A nanobody against a bacterial GIY-YIG nuclease family protein

The target was a bacterial protein of the GIY-YIG nuclease family, possibly a single domain of it.

Target sequence: MAVKRKTWLVYIVQCEDGTLYTGITNRLEHRLAMHNLGKGARYTQSRRPVTLVYQQNARNKSFAAKKEARIKSLSRQEKLTLIRKTSLNREPG

Starting nanobody: QVQLQESGGGLVQAGGSLRLSCAASGSVSDDNVMTWYRQAPGKQREWVATMFAGGSTTYASSVEGRFTLSRDNAKNTVYLQMNSLKPEDTAVYYCNLFEEDRTYWGQGTQVTVSS

The predicted pose of the binder on its target:
Amino acid sequence: MAVKRKTWLVYIVQCEDGTLYTGITNRLEHRLAMHNLGKGARYTQSRRPVTLVYQQNARNKSFAAKKEARIKSLSRQEKLTLIRKTSLNREPG
Amino acid sequence: QVQLQESGGGLVQAGGSLRLSCAASGSVSDDNVMTWYRQAPGKQREWVATMFAGGSTTYASSVEGRFTLSRDNAKNTVYLQMNSLKPEDTAVYYCNLFEEDRTYWGQGTQVTVSS
């Protein structure tokens, strides 16, 4: 039985209280399920349910971590702008 | 205020097709994120597919290749085309809209796939 190739990515979820949480994964579907089971991150545990609002593929875990750090340094308004421009955010890496 | 209405659910034989619609009313921009979730009896709600603001899409592995998202901006509607349906696709399907800093949920539409 073939296992689907996994791509690292950075993602943003919106939490129940409206705040935004940024993370990385190579198993997005599983990671979203874990967040909503309260087994994802301490931040999201008390702020469930979470919903996917942003995703950007990365070449590997290291690049995903760099993208994560950049996004975490953004203000809320900058994150919202990033989310609205999802298809245009692939160039600067 | 935004209101979401799902439609297009029903009873279908395994191998069949359905197209779900999620229509948004009110003041809605094209810069939104639309997501389908589903929930089967006794199970947690699970992510199915997302269409991001720029139109790119991503799918859960269990539906990739069988389900396709599309959008009609003139009608403020996102569609989920579901082909090659299986009994395990049986669930209530909910749409979710993220716009600006708010999310909205529809009431859900039942999909039942019989073997």

The site combined strand residues Q14 and T51 to Q55, a helical face including E29, L32 and L37, and a second helix carrying L80, I83 and R84 into a loop. Numbering runs sequentially along each chain, not by an antibody scheme. All structures and binding effects here were computed, and none was measured. Mutations always refer to the nanobody, and each round built on the running best, initially the starting design.

1. D31→F + A53→N + D101→W. D31 in CDR1 and A53 in CDR2 had rested on target R84, while D101 in CDR3 touched target L80 and hydrogen-bonded through its backbone to Q14. Introduced into this binder, the set was a predicted setback. F31 reached target I83, N53 bonded to R84 and T86, and W101 lay against R76 and L80. The Q14 bond disappeared, a loss these gains may not have repaid.

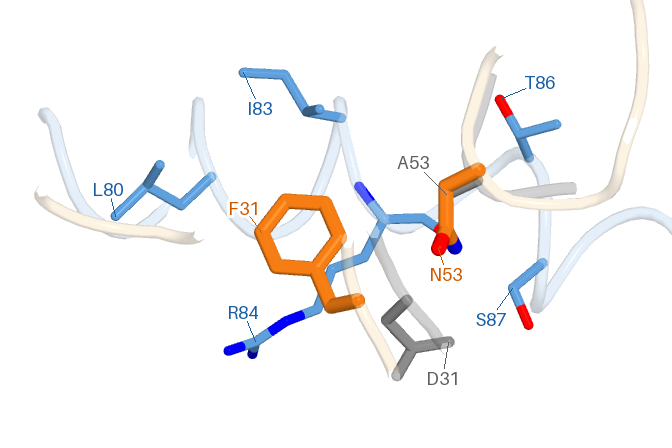
A53→N and D31→F near target I83, R84 and T86, with old side chains gray, new ones orange and target residues blue. Each close-up shows one of several predicted models, with close polar atoms joined by dashes; some don't hold up in repeat predictions, and the text doesn't count them.

2. F98→R + R102→S. In CDR3, F98 had nestled among target Q14, V53, L80 and I83, while R102 grazed Q14. The computed effect on binding was strongly detrimental, and no reliable pose emerged. Placing a charge in a largely hydrophobic patch was a plausible cause, though the mutations were not separated.

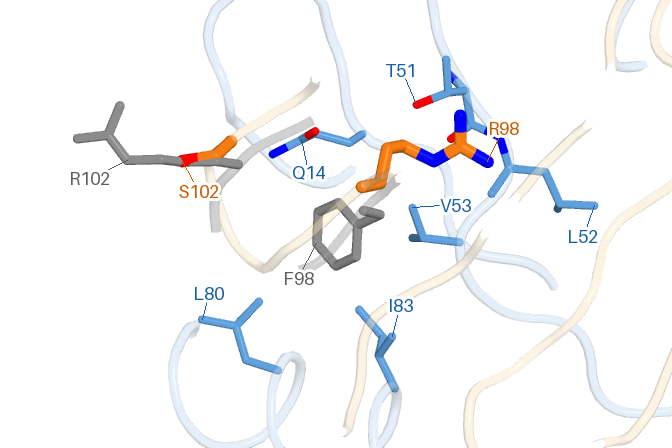
F98→R and R102→S, overlaid on the earlier pose, with target Q14, V53, L80 and I83.

3. V28→I + V33→I + E99→S. V33 in CDR1 had packed against target V53, whereas V28 (CDR1) and E99 (CDR3) made no lasting contact. This variant was predicted to bind far more loosely, with no dependable placement. The extra carbon at position 33 may have crowded a close fit.

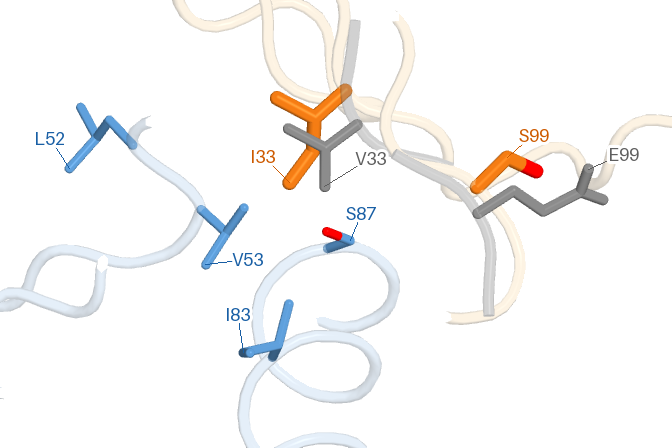
V33→I and E99→S with target L52, V53 and I83.

4. A53→D + N96→Q. A53 had leaned on target R84, and N96 in CDR3 had brushed target T51. The predicted verdict was strongly unfavorable, and the complex could not be modelled with confidence. Aspartate might seem a natural partner for arginine, but nothing here supported that pairing.

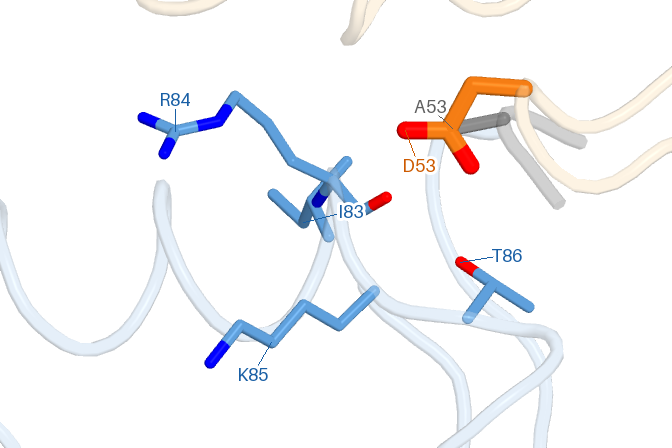
A53→D, overlaid on the earlier pose, beside target I83 to T86.

5. D31→S + G54→N + T103→G. D31 had lain against target R84, G54 in CDR2 had skimmed S87, and T103 in CDR3 had skimmed Q14 and T51. This binder was expected to bind more avidly and became the running best. S31 hydrogen-bonded to the backbone of R84, N54 packed on target T86 and S87, and G103 stayed lightly in touch with Q14. A closer grip on the helix end and loop probably helped, although no mutation could be credited alone.

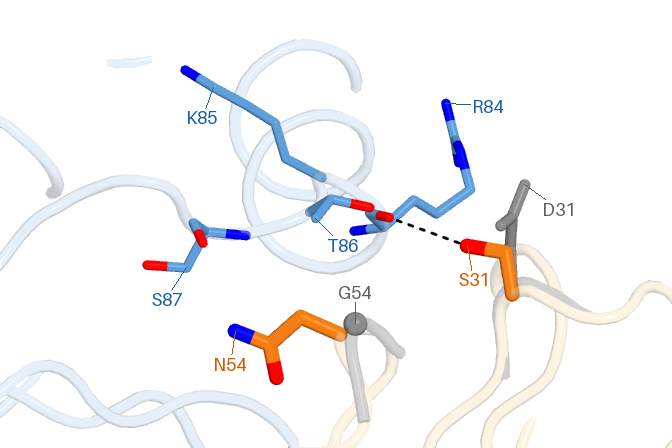
G54→N and D31→S beside target R84 to S87.

6. T58→S. In the running best, this CDR2 threonine had only glancing contact with target L52 and Q55. In the modelled complex, the mutation enhanced affinity, and it was carried forward. S58 formed a hydrogen bond to Q55. Shedding the branching methyl group may have let the residue settle more comfortably against that glutamine.

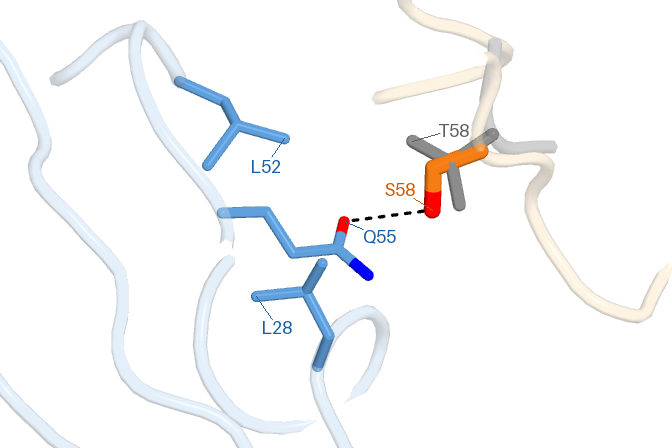
T58→S with target L28, L52 and Q55.

7. T35→V. T35 in CDR1 had scarcely reached target L52. Introduced alone, valine was a setback for predicted binding. It brushed target T51 and L52, and new hydrogen bonds appeared elsewhere, but binder Y37 lost its bond to the L52 backbone and D101 let go of Q14 and L80. Since valine matches threonine in shape, the hydroxyl may have helped keep this face in register.

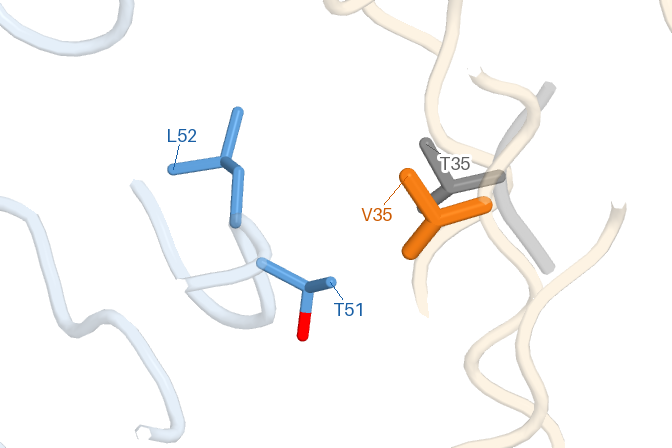
T35→V beside target T51 and L52.

8. V33→P + A53→L + N54→F. V33 had contacted target V53 and A53 target R84, while N54 shared a backbone hydrogen bond with K85 and touched T86 and L88. The modelled effect was severely detrimental. P33 moved to target I83, L53 met R84 and K85, and F54 retained only packing on K85. Binder S31 and D101 also lost their hydrogen bonds, suggesting that proline and the added bulk displaced the loops.

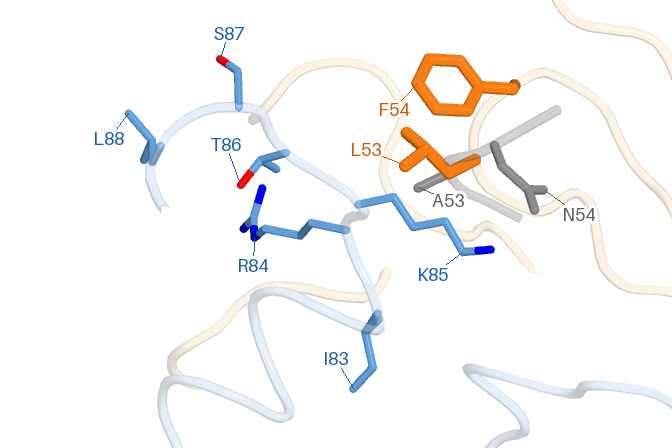
A53→L and N54→F along target I83 to L88.

9. F98→G. The ring had spanned target Q14, V53, L80 and I83. Without it, the binder was predicted to hold the target much more loosely. Glycine merely grazed Q14, and although binder E99 and E100 found new contacts, S31 and Y37 lost their hydrogen bonds. This single mutation marked F98 as a likely anchor that also steadied distant contacts.

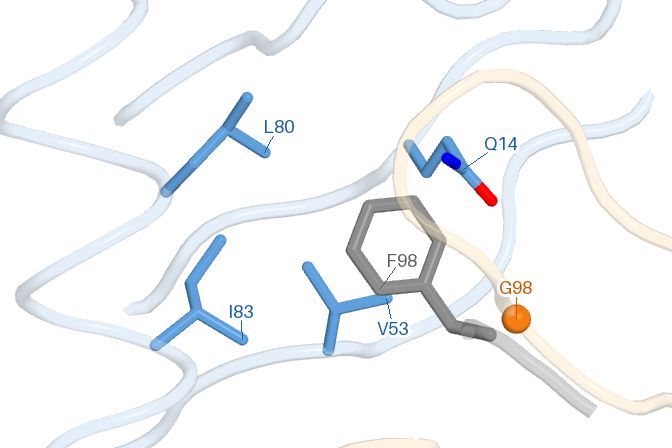
F98→G with target Q14, V53, L80 and I83.

10. V33→T + F52→L + A53→T. V33 had met target V53, F52 in CDR2 had stretched along target L52 to Q55, and A53 had met R84. The computed verdict was highly unfavorable, with no trustworthy pose. Leucine probably covered the strand less well than a flat ring, though either threonine could also have been responsible.

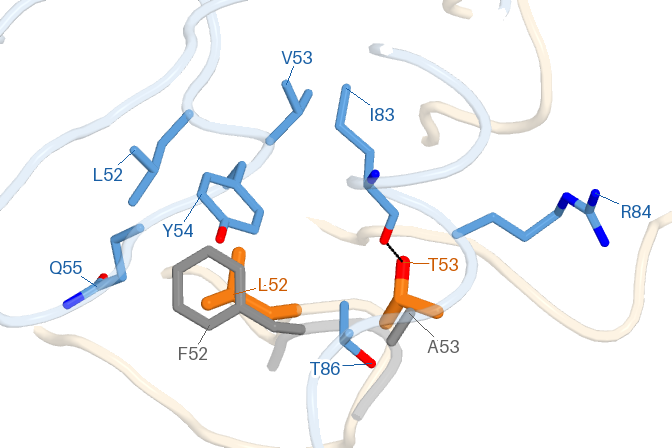
F52→L and A53→T with target L52 to Q55 and R84.

11. S31→T + V33→N + A53→G. S31 had bonded to the backbone of target R84, with A53 packed on the same residue and V33 on target V53. This binder was expected to bind far less avidly than the running best, and its position was uncertain. Two nonpolar contact groups were removed at once, which may explain the result.

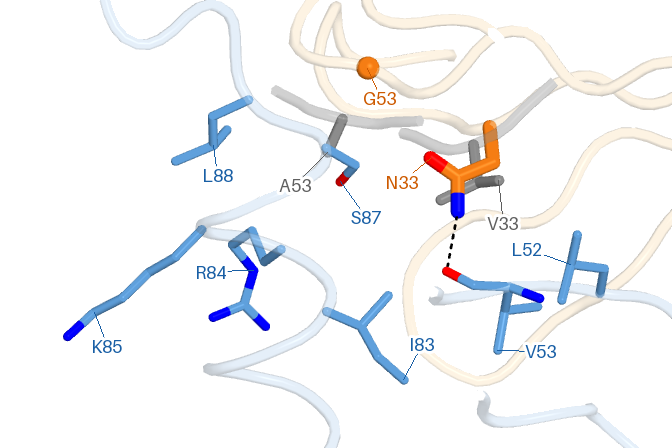
V33→N and A53→G with target V53, I83 and R84.

12. V33→I + F98→L. Both original residues had pressed on target V53, with F98 also reaching Q14, L80 and I83. The pair sharply reduced predicted affinity and left no convincing pose. Both replacements were hydrophobic, so shape seemed to matter as well as oiliness.

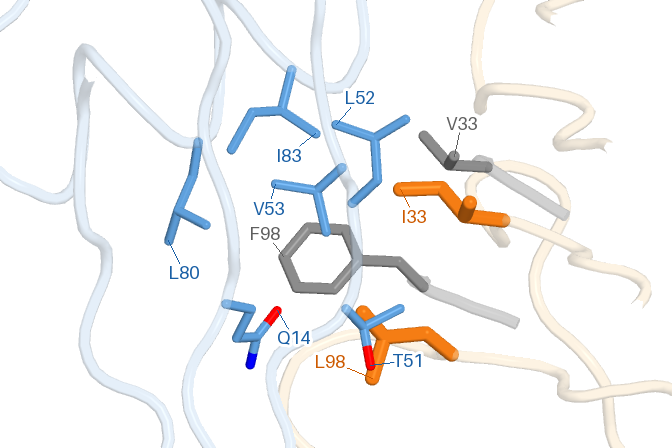
F98→L and V33→I with target Q14, V53, L80 and I83.

13. S58→L. S58 had hydrogen-bonded to target Q55. Introduced here, leucine was about neutral for predicted binding, and serine was retained. L58 packed against Q55 instead, so the hydrogen bond was apparently replaceable. Neither serine nor leucine branches next to the backbone, as the original threonine did.

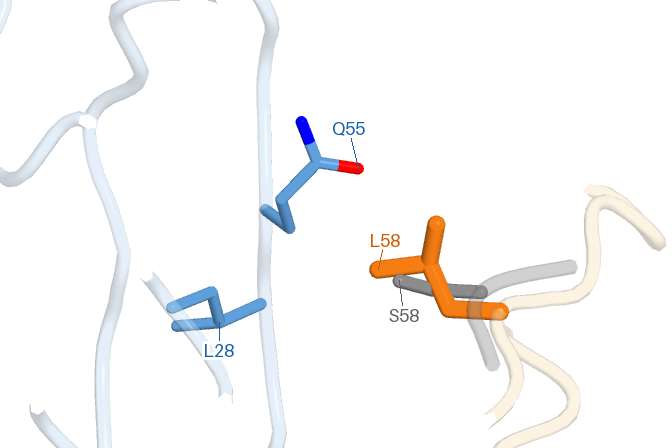
S58→L with target L28 and Q55.

14. D30→E + F98→V. D30 in CDR1 had no stable partner, while F98 filled the patch around target V53. The predicted effect was very detrimental. E30 remained unengaged, and V98 kept target Q14 and V53 but missed L80 and I83. Binder Y37 and D101 lost their hydrogen bonds too. Valine was probably too short to bridge strand and helix.

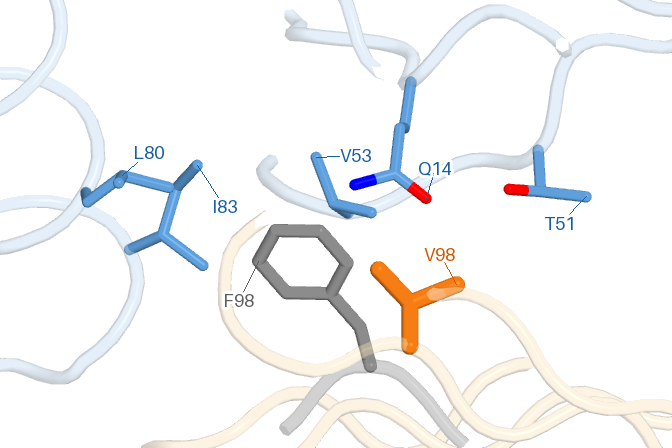
F98→V with target Q14, V53, L80 and I83.

15. V28→I + E99→Y. Neither residue had touched the target consistently. The variant was predicted to bind more tightly and became the running best. The new side chains also stayed clear, but binder E64 gained a salt bridge to target K4, and E100 a backbone hydrogen bond to R84. Direct contacts did not explain the gain, which may have come from altered loop conformations.

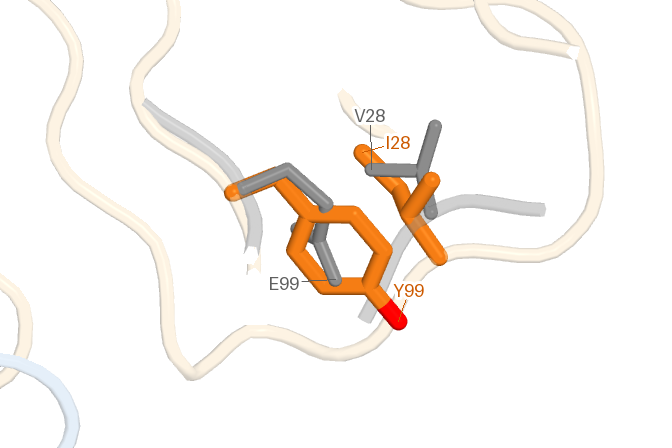
V28→I and E99→Y, with no target residue close enough to be drawn.

16. T35→M + F98→H. T35 had lightly touched target L52, and F98 had covered Q14, V53, L80 and I83. The modelled verdict was unfavorable. M35 packed on target T51 and L52, while H98 hydrogen-bonded to Q14 and kept V53 but lost the helix. A smaller, polar ring seemed only a partial substitute for phenylalanine.

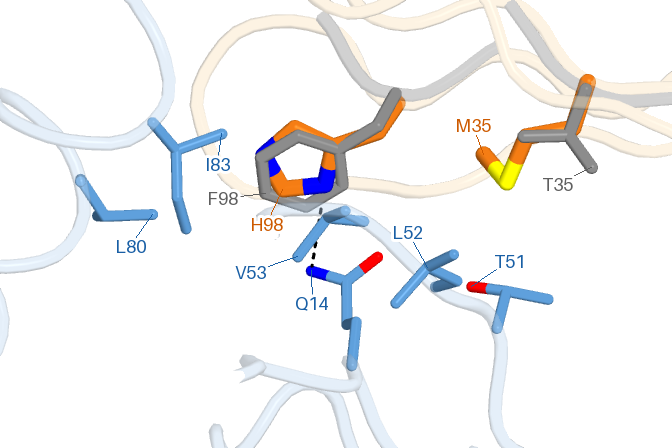
F98→H and T35→M with target Q14, T51 to V53, L80 and I83.

17. T35→I + F52→M. T35 had sat just within reach of target L52, and F52 had lain along L52 to Q55. This binder was expected to bind much less avidly, and no pose was credible. Losing the hydroxyl, the rigid ring or both could have loosened its seat on the strand.

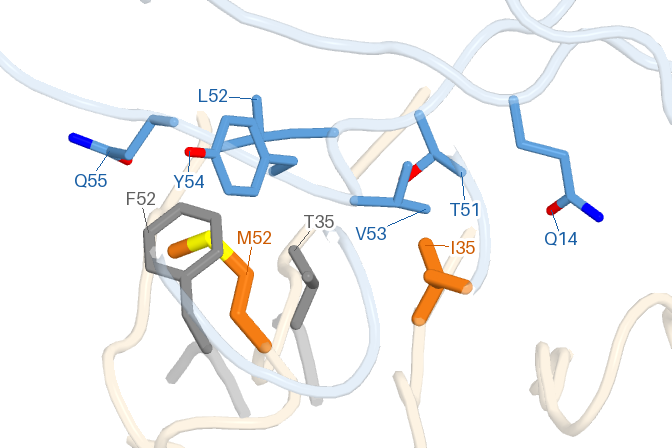
F52→M and T35→I with target T51 to Q55.

18. S31→Y + T50→R + R102→Y. S31 had bonded to the backbone of target R84, T50 in CDR2 had grazed L52, and R102 had grazed Q14. Together these greatly reduced computed affinity, leaving the binding mode unresolved. Large side chains may not have fitted where small ones stood at 31 and 50.

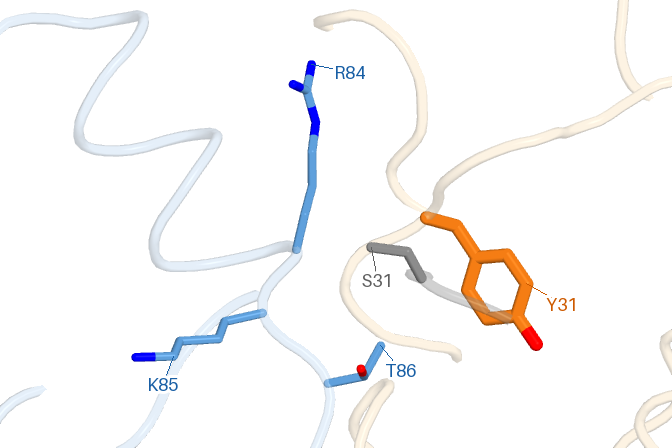
S31→Y, overlaid on the earlier pose, beside target R84, K85 and T86.

19. T50→F + F98→I. T50 had made slight contact with target L52, and F98 had joined the strand residues to L80 and I83. Introduced together, these were a major predicted setback, without a reliable pose. A ring at 50 may have crowded the strand, while isoleucine probably lacked the reach needed at 98.

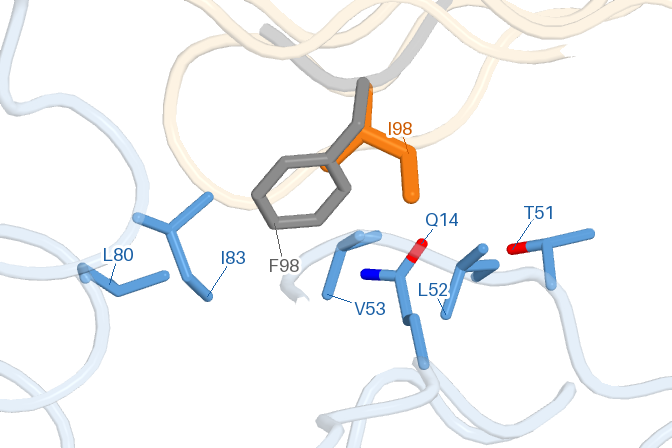
F98→I, overlaid on the earlier pose, with target Q14, V53, L80 and I83.

The best design overall came from round 15 and carried V28→I + D31→S + G54→N + T58→S + E99→Y + T103→G. It was predicted to bind far better than the start, with a confidently modelled interface.

Final sequence: QVQLQESGGGLVQAGGSLRLSCAASGSISDSNVMTWYRQAPGKQREWVATMFANGSTSYASSVEGRFTLSRDNAKNTVYLQMNSLKPEDTAVYYCNLFYEDRGYWGQGTQVTVSS

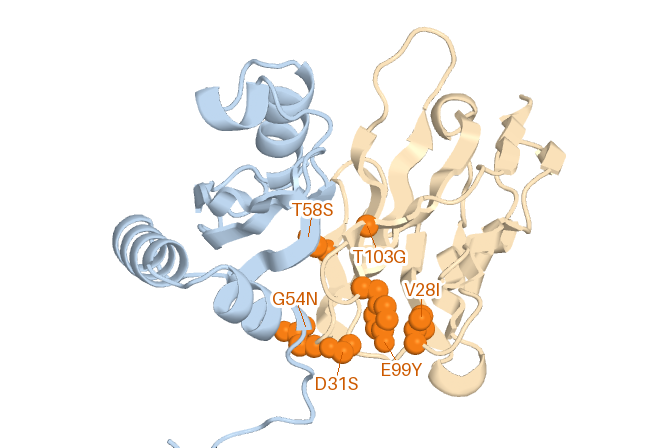
The final complex, with the target pale blue, the binder pale orange and side chains that differ from the start as orange spheres.

For this target, the predictions favored an aromatic and nonpolar core. Binder F98 bridged target Q14, V53, L80 and I83, binder F52 covered target L52 to Q55, and compact V33 met target V53. Every variant replacing one of these fared worse, although only F98 was changed alone. The framework, never mutated, supplied the rest: Y37 and W105 on target T51, W47 on L28, E29, L32 and L52, S61 bonded to E29, and E64 paired with K4.

Around that core, the predictions favored modest side chains and backbone hydrogen bonds: S31 and A53 at target R84, N54 at K85 and T86, and D101 and G103 at Q14. Serine or leucine at binder position 58 suited target Q55, and threonine remained preferable at 35. They argued against replacing either phenylalanine or removing the hydroxyl at 35 and, less certainly because these came only in combinations, against bulk at binder positions 31, 50 and 53.